Interviewer: The target is a PAS domain-containing protein from Rhodospirillales.

Target sequence: MSQKAAPSLELDDSRLQRLFAYWLEKRGDRPFPAKAAIDPVEFSYILGYVTLVDVEASPRRYRFRLDGSILVALSGADYTGRYLDELPGAEYVAFIKDTYDRVVDSGEPHRYRKNGLFDQQHFSEETIILPLGDNPPAVDMLMVAVIPGDLPHQEEGKVVL

Starting minibinder: MTDEEFRRLIRRRIRRRIPDISEEELEEQTEDAFDFYFYQIFSGKEDPDEDYVFEPNVPPDADDDEVIQALLFNGGLRRVR

Predicted complex (target, then binder):
């Protein structure tokens, strides 16, 4: 047992489970891993589903630094370099901002599963949001992994916010 | 080092961790890791009209892990002019 209790997340996707275990390993006794502790070849099995998001302070803004290649292919858009608050889809943006704010405010990882509509488009996904930062308690970056579900399946309907 | 030399280094590191990886999956993971490393190494120096090369500051006998470490922490991009 580490001296800090490991956060517990109920994850369905095995790749998300592996990524969370990796994040816990790199965290060690810190609140969350430093950015430089993250080596992409060590979680290469999920990289195409990963988005990196810079967290700017004063004012807080979220900027996409890297959008996973599979996520870009599925969405038809590469948002690298763009701010969350500049994207189309007000309902999606508000939901995403809320989930990112939760992680930045708490320094704790967050998981959700969503099967429903944003801005009249159907979304189905399981997502994990993992904080990173060089100077705790400040969260400098979010590592976000999104596993798309099958459309138009009904999911459990539970969202971890 | 050229982009292709860096990709070969990344492929070796992925194969070391996933020895049975298919060639198709290896190529996909390599391209994703290349982009990730590029963002880690590049610290706001990108000019869209310029090319960069990877120049690790390492001895000739450095292993792949030492090369990656040098690129991440000891200066790894130079403009090609």
């Amino acid at each position: 047992m580490s001296q800090k209790a490991a956060p517990s997340l109920e994850l369905d996707d095995s790749r998300l489970q592996r990524l969370f275990a990796y994040w816990l390993e790199k965290r060690g006794d810190r609140p969350f891993p430093a950015k430089a502790a993250i080596d992409p070849v060590e979680f290469s099995y999920i990289l195409g589903y990963v988005t990196l998001v810079d967290v700017e302070a004063s004012p807080r803004r979220y900027r996409f630094r890297l959008d996973g290649s599979i996520l870009v292919a599925l969405s038809g858009a590469d948002y690298t370099g763009r701010y969350l608050d500049e994207l189309p889809g007000a309902e999606y943006v508000a939901f995403i901002k809320d989930t990112y704010d939760r992680v930045v405010d708490s320094g704790e990882p967050h998981r959700y599963r969503k099967n429903g509509l944003f801005d009249q488009q159907h979304f189905s996904e399981e997502t994990i949001i993992l904080p990173l930062g060089d100077n705790p308690p400040a969260v400098d970056m979010l590592m976000v992994a999104v596993i798309p579900g099958d459309l138009p399946h009904q999911e459990e309907g539970k969202v971890v916010l | 080092m050229t982009d292709e030399e860096f990709r070969r280094l990344i492929r070796r590191r992925i194969r070391r961790r996933i020895p049975d990886i298919s060639e198709e999956e290896l190529e996909e993971q390599t391209e994703d890791a290349f982009d990730f490393y590029f963002y880690q190494i590049f610290s706001g120096k990108e000019d869209p009209d310029e090319d960069y090369v990877f120049e690790p500051n390492v001895p000739p006998d450095a292993d792949d892990d030492e090369v990656i470490q040098a690129l991440l922490f000891n200066g790894g991009l130079r403009r090609v002019r």

All structures and binding effects here are computed, not measured. How does the binder fare with p.Phe36Leu, in its second helix?

Designer: The edit is predicted to be neutral. Binder Phe36 rests against a hydrophobic patch formed by target Ile38, Pro40, Phe43, Leu47, Leu52 and Leu66. Leucine reaches all of these except Ile38, so a smaller nonpolar side chain seems sufficient. The starting design remains the incumbent.

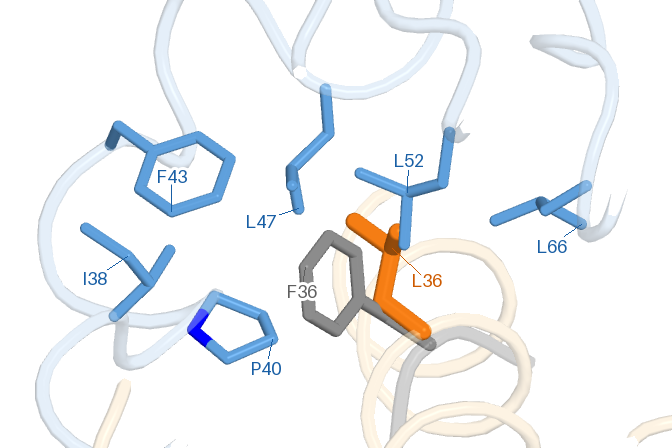
The p.Phe36Leu edit, with the old side chain gray, the new one orange, and target Ile38, Pro40, Phe43, Leu47, Leu52 and Leu66 blue. In every panel, a dashed line is a polar contact in that particular model; only those that persist from model to model count as bonds in the text.

Interviewer: What about p.Phe42Asp, in the loop after that helix?

Designer: It is predicted to boost binding, and this variant becomes the incumbent. The phenylalanine only grazes target Arg65, and aspartate has no stable contact, but the backbone of binder Ser43 gains a hydrogen bond to Arg65. Trading a little-used hydrophobic ring for an acid may suit a loop near that positive charge.

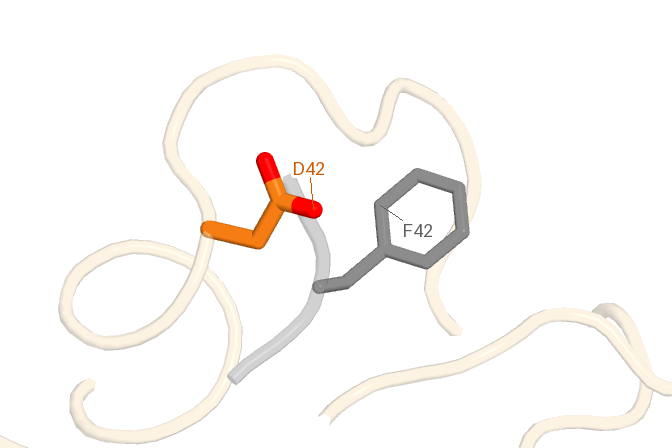
The p.Phe42Asp edit, with no target residue near enough to draw.

Interviewer: And p.Lys45Ile, in the same loop?

Designer: That is predicted to be beneficial and is carried forward. The lysine brushes target Arg65, isoleucine makes no lasting contact, and the hydrogen bond from binder Ser43 disappears. The contacts don't explain the gain, though removing a positive charge near an arginine might ease repulsion.

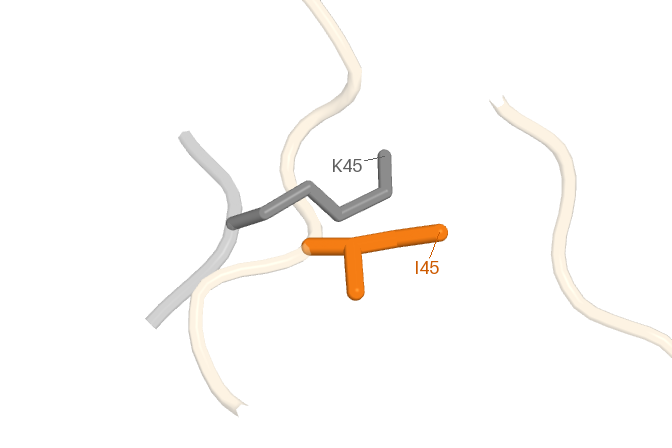
The p.Lys45Ile edit, with no target residue within drawing range.

Interviewer: What does p.Gln29Arg do in the second helix?

Designer: It is predicted to diminish binding sharply, so the incumbent stays. Both side chains touch and hydrogen-bond to target Ser44. Elsewhere, binder Arg17 exchanges its hydrogen bonds to the backbone of target Val41 and Glu42 for a salt bridge with Glu42, and binder Phe36 loses target Met143. These shifts don't clearly account for so large a drop.

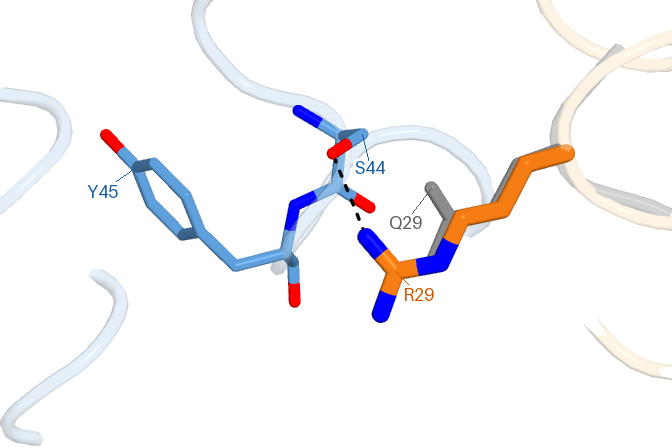
The p.Gln29Arg edit beside target Ser44 and Tyr45.

Interviewer: How does p.Phe36Asn compare with the incumbent?

Designer: It is predicted to be strongly deleterious and is set aside. Phenylalanine covers the target's hydrophobic patch, whereas this variant cannot be placed reliably, leaving its contacts unknown. A polar amide is probably costly to bury among side chains that offer it no hydrogen bonds.

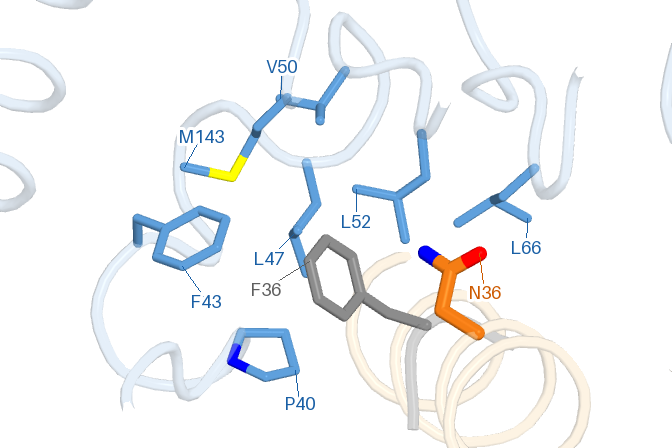
The p.Phe36Asn variant laid onto the incumbent's pose, near target residues including Pro40, Phe43, Leu47 and Leu66.

Interviewer: Suppose p.Phe36Ala and p.Gln40Met come together with p.Phe73Lys, in the third helix.

Designer: The combination is predicted to be neutral and is not kept. Binder Ala36 retains only target Pro40. Binder Gln40 hydrogen-bonds to the backbone of target Lys35 and Ile38, while methionine instead lies against Ile38, Pro40 and Leu52. Binder Lys73 hardly reaches target Ala36, where the phenylalanine rests. Methionine may cover some of the patch that alanine vacates, but that compensation is an inference.

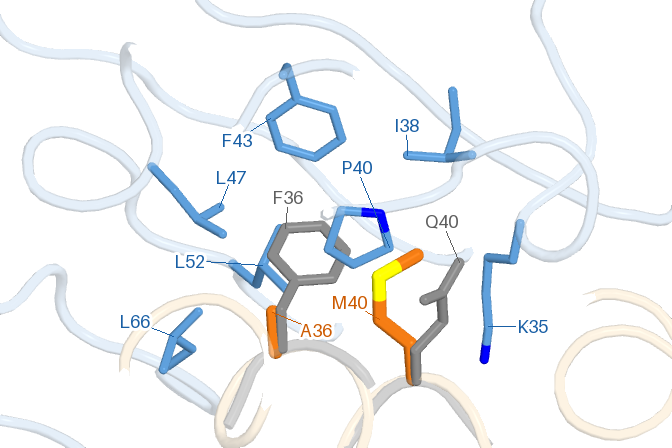
The p.Phe36Ala and p.Gln40Met edits among target residues including Lys35, Ile38, Pro40 and Leu52.

Interviewer: What happens with the loop edit p.Asp63Thr?

Designer: Predicted binding is essentially unchanged, and the incumbent stands. Neither side chain holds a contact with the target. Binder Phe36 loses target Met143, which suggests that this contact matters little.

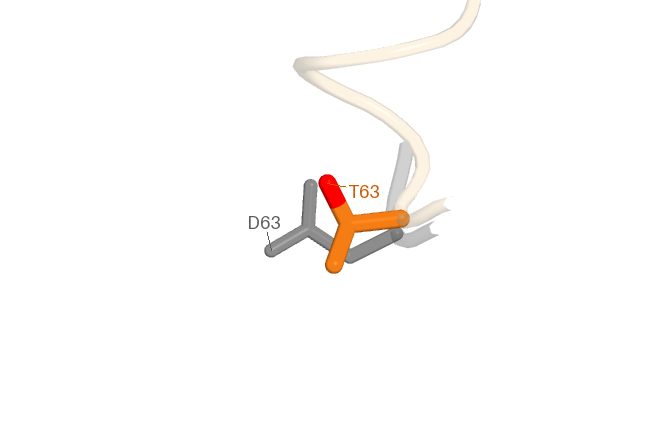
The p.Asp63Thr edit, with no target residue close enough to show.

Interviewer: And p.Tyr39Glu, in the second helix?

Designer: A large loss of binding is predicted, so it is dropped. Binder Tyr39 leans on target Arg65 and Leu66. Glutamate keeps the backbone hydrogen bond to Arg65 and adds a salt bridge, but gives up Leu66. Binder Arg17 also trades its bonds to the target backbone for a salt bridge. A complementary charge apparently cannot replace the tyrosine's broad packing surface.

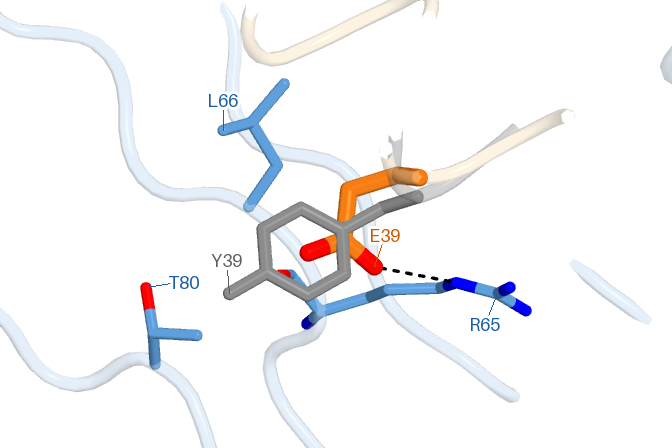
The p.Tyr39Glu edit with target Arg65, Leu66 and Thr80.

Interviewer: What comes of combining the helix edits p.Gln29Gly, p.Tyr37Ile and p.Phe73Gln?

Designer: Together they are predicted to be highly deleterious, and none is kept. Glycine loses the hydrogen bond to target Ser44. Binder Tyr37 hydrogen-bonds to target Asp39 and covers Asp39, Pro40 and Val41, while isoleucine keeps only Pro40. Binder Gln73 scarcely meets target Ala36. Lost packing and hydrogen bonds could contribute, as could glycine's tendency to loosen helices, but no single edit can be blamed.

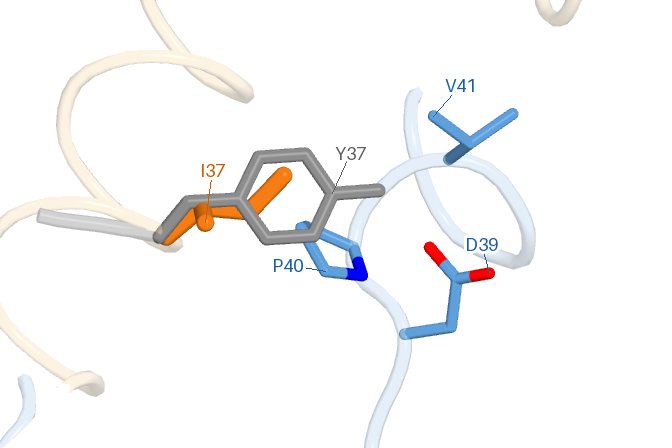
The p.Tyr37Ile edit against target Asp39, Pro40 and Val41.

Interviewer: Take an edit in each helix: p.Arg17His, p.Asp32Ser and p.Leu72Lys.

Designer: This variant is predicted to diminish binding greatly, leaving the incumbent in place. Histidine still touches target Val41 but lacks the arginine's hydrogen bonds to the backbone of Val41 and Glu42. Serine keeps target Leu47 but loses the aspartate's bond to Ser69. Where leucine rests on target Ala36, lysine bonds to the backbone of Ala36 and Ile38 and pairs with Asp39. Those gains seem outweighed, especially as binder Gln29 and Tyr39 also lose hydrogen bonds.

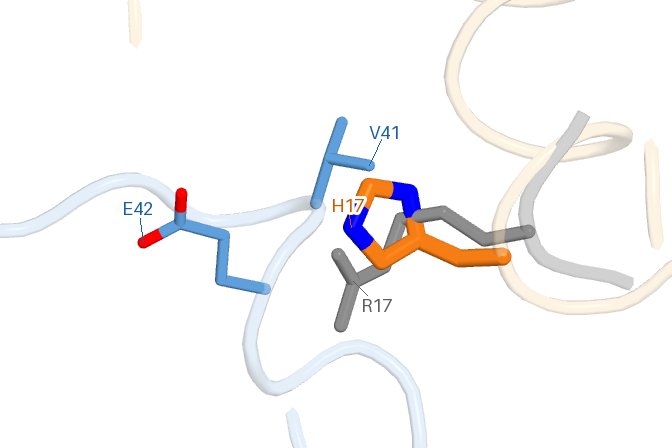
The p.Arg17His edit beside target Val41 and Glu42.

Interviewer: How about p.Arg13Gln in the first helix, with p.Ala33Glu and p.Asp35Pro in the second?

Designer: The set is predicted to be severely deleterious and is discarded. In the incumbent, Arg13 forms a salt bridge with target Asp39 and touches Val41. Binder Ala33 skims target Pro40, Val41 and Leu47, and binder Asp35 skims Leu66. The variant has no dependable pose. Removing the salt bridge, crowding a nonpolar surface with glutamate and putting proline in a helix are all plausible causes.

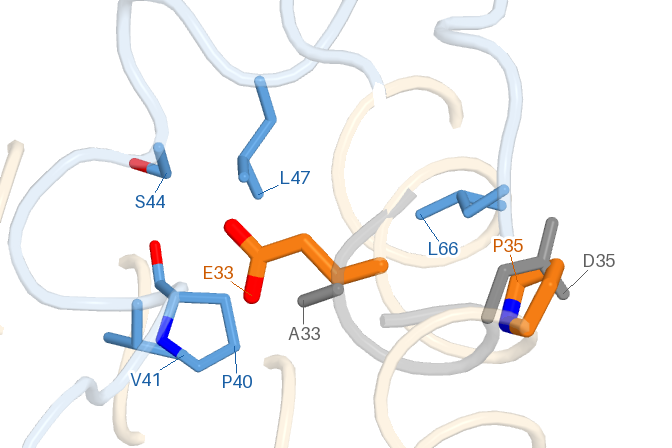
The p.Ala33Glu and p.Asp35Pro edits laid onto the incumbent's pose, with target Pro40, Val41, Ser44, Leu47 and Leu66.

Interviewer: What does p.Gln40Met do alone?

Designer: It is predicted to be neutral, so glutamine stays. Hydrogen bonds to the backbone of target Lys35 and Ile38 give way to packing against Lys35, Leu52 and Met141. Binder Leu72 gains target Asp39, while binder Tyr39 loses its backbone bond to Arg65. The exchange of polar for nonpolar contacts looks roughly even.

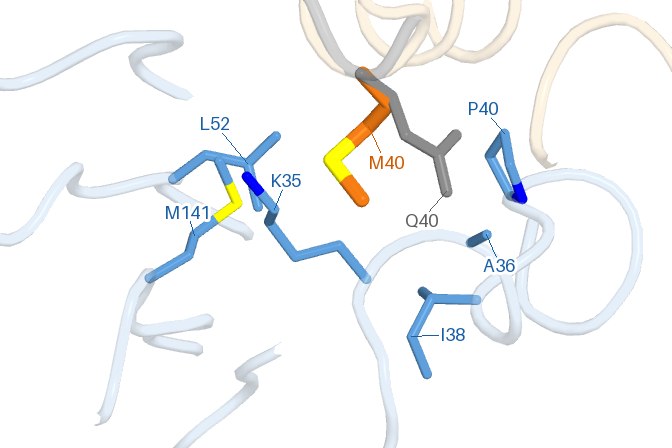
The p.Gln40Met edit near target residues including Lys35, Ile38, Leu52 and Met141.

Interviewer: And p.Asp32Gln, in the second helix?

Designer: That is predicted to diminish binding and is not adopted. Both side chains touch target Leu47 and hydrogen-bond to Ser69, so the local contacts offer no explanation. Binder Arg17 loses a bond to the backbone of target Glu42, while binder Ala33 gains Pro40. Aspartate's charge or shorter reach may matter.

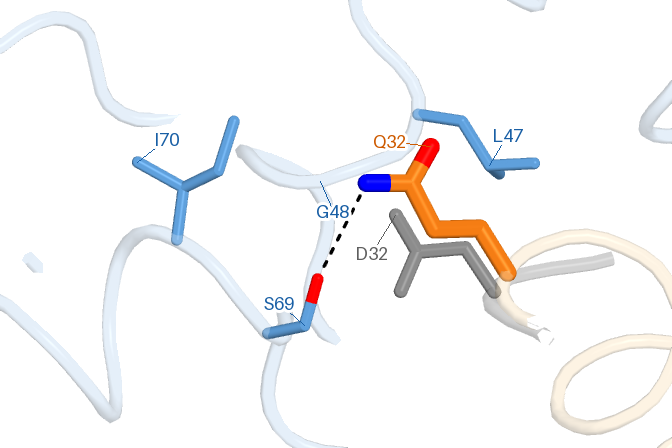
The p.Asp32Gln edit with target Leu47, Gly48, Ser69 and Ile70.

Interviewer: What if p.Gln29Arg accompanies the loop edit p.Glu46Pro and the helix edit p.Phe73Glu?

Designer: The trio is predicted to be beneficial and gives a new incumbent. Binder Arg29 keeps the bond to target Ser44 and adds packing on Tyr45. Proline gives up the glutamate's salt bridge with target Arg63, and binder Glu73 only brushes Ala36. The backbones of binder Asp42 and Ser43 gain hydrogen bonds to target Arg65, although binder Arg17 loses its bonds to the target backbone. Proline may steady the loop, but the credit cannot be divided. Since p.Gln29Arg alone is predicted to be very harmful, context seems decisive.

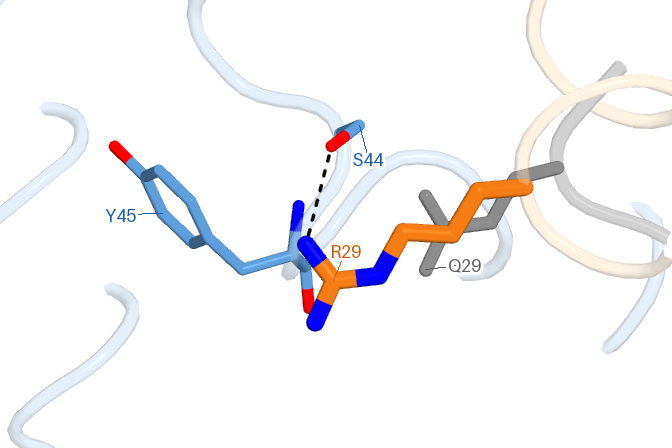
The p.Gln29Arg edit in the combined variant, with target Ser44 and Tyr45.

Interviewer: How do p.Gln40Ile, p.Gly44Asn and p.Ile45Ala fare together?

Designer: They are predicted to be deleterious, and the incumbent holds. Binder Ile40 touches target Lys35 but lacks the glutamine's bond to the Ile38 backbone. In the binder loop, Asn44 loses glycine's backbone bond to target Arg65. The incumbent's Ile45 now lies against target Arg63 and Arg65, whereas alanine just grazes Arg65. The loop may need glycine's flexibility and isoleucine's bulk, though neither is tested separately here.

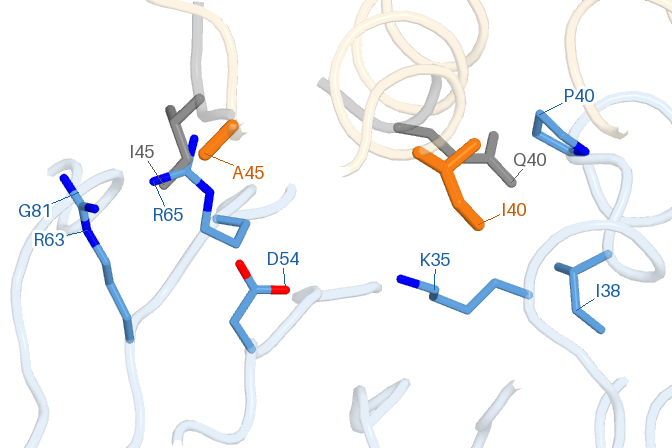
The p.Ile45Ala and p.Gln40Ile edits with target residues including Lys35, Ile38, Arg63 and Arg65.

Interviewer: What about p.Tyr39Phe?

Designer: Removing that hydroxyl is predicted to diminish binding, so tyrosine stays. Binder Tyr39 contacts target Leu66 and Thr80, and its backbone bonds to Arg65. Phenylalanine merely rests on Arg65, and binder Asp42 and Gly44 lose their backbone bonds to that residue too. The hydroxyl may help position the ring, and with it the adjoining loop.

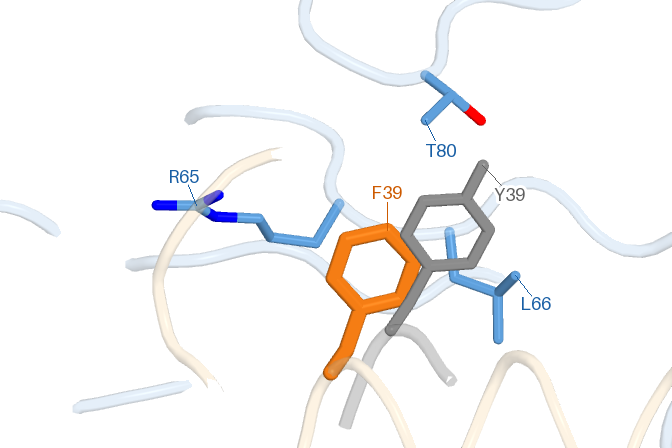
The p.Tyr39Phe edit beside target Arg65, Leu66 and Thr80.

Interviewer: Which design ranks highest overall?

Designer: The incumbent carrying p.Gln29Arg, p.Phe42Asp, p.Lys45Ile, p.Glu46Pro and p.Phe73Glu. It is predicted to bind far better than the start, with a confidently modelled interface.

Its sequence: MTDEEFRRLIRRRIRRRIPDISEEELEERTEDAFDFYFYQIDSGIPDPDEDYVFEPNVPPDADDDEVIQALLENGGLRRVR

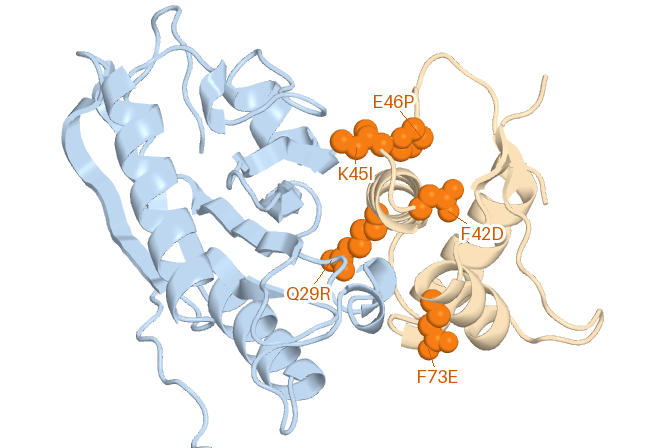
The whole final complex, with the target pale blue, the binder pale orange and side chains that differ from the start as orange spheres.

Interviewer: So what does this target want from a binder?

Designer: The predictions favor a helix that presents a nonpolar residue at binder position 36 to the patch around target Pro40, Phe43 and Leu47. Phenylalanine or leucine serves, while alanine is seen to be tolerated only in a combination including Met40. Around it, they favor binder Tyr37 against target Asp39, binder Tyr39 against Leu66 and Thr80, and binder Asp32 at Ser69. Position 40 accepts glutamine or methionine.

Binder Arg13 and Arg17 suit the acidic stretch around target Asp39 and Glu42, though their support, like that for Tyr37, comes from combined edits. Near target Arg63 and Arg65, the favored binder loop offers backbone hydrogen bonds and carries Asp42, Gly44 and Ile45.

The predictions argue against asparagine at binder position 36, glutamate or phenylalanine at 39, glutamine at 32, lysine at 45, and Arg29 without its accompanying edits. More tentatively, they discourage glycine or proline within the second helix.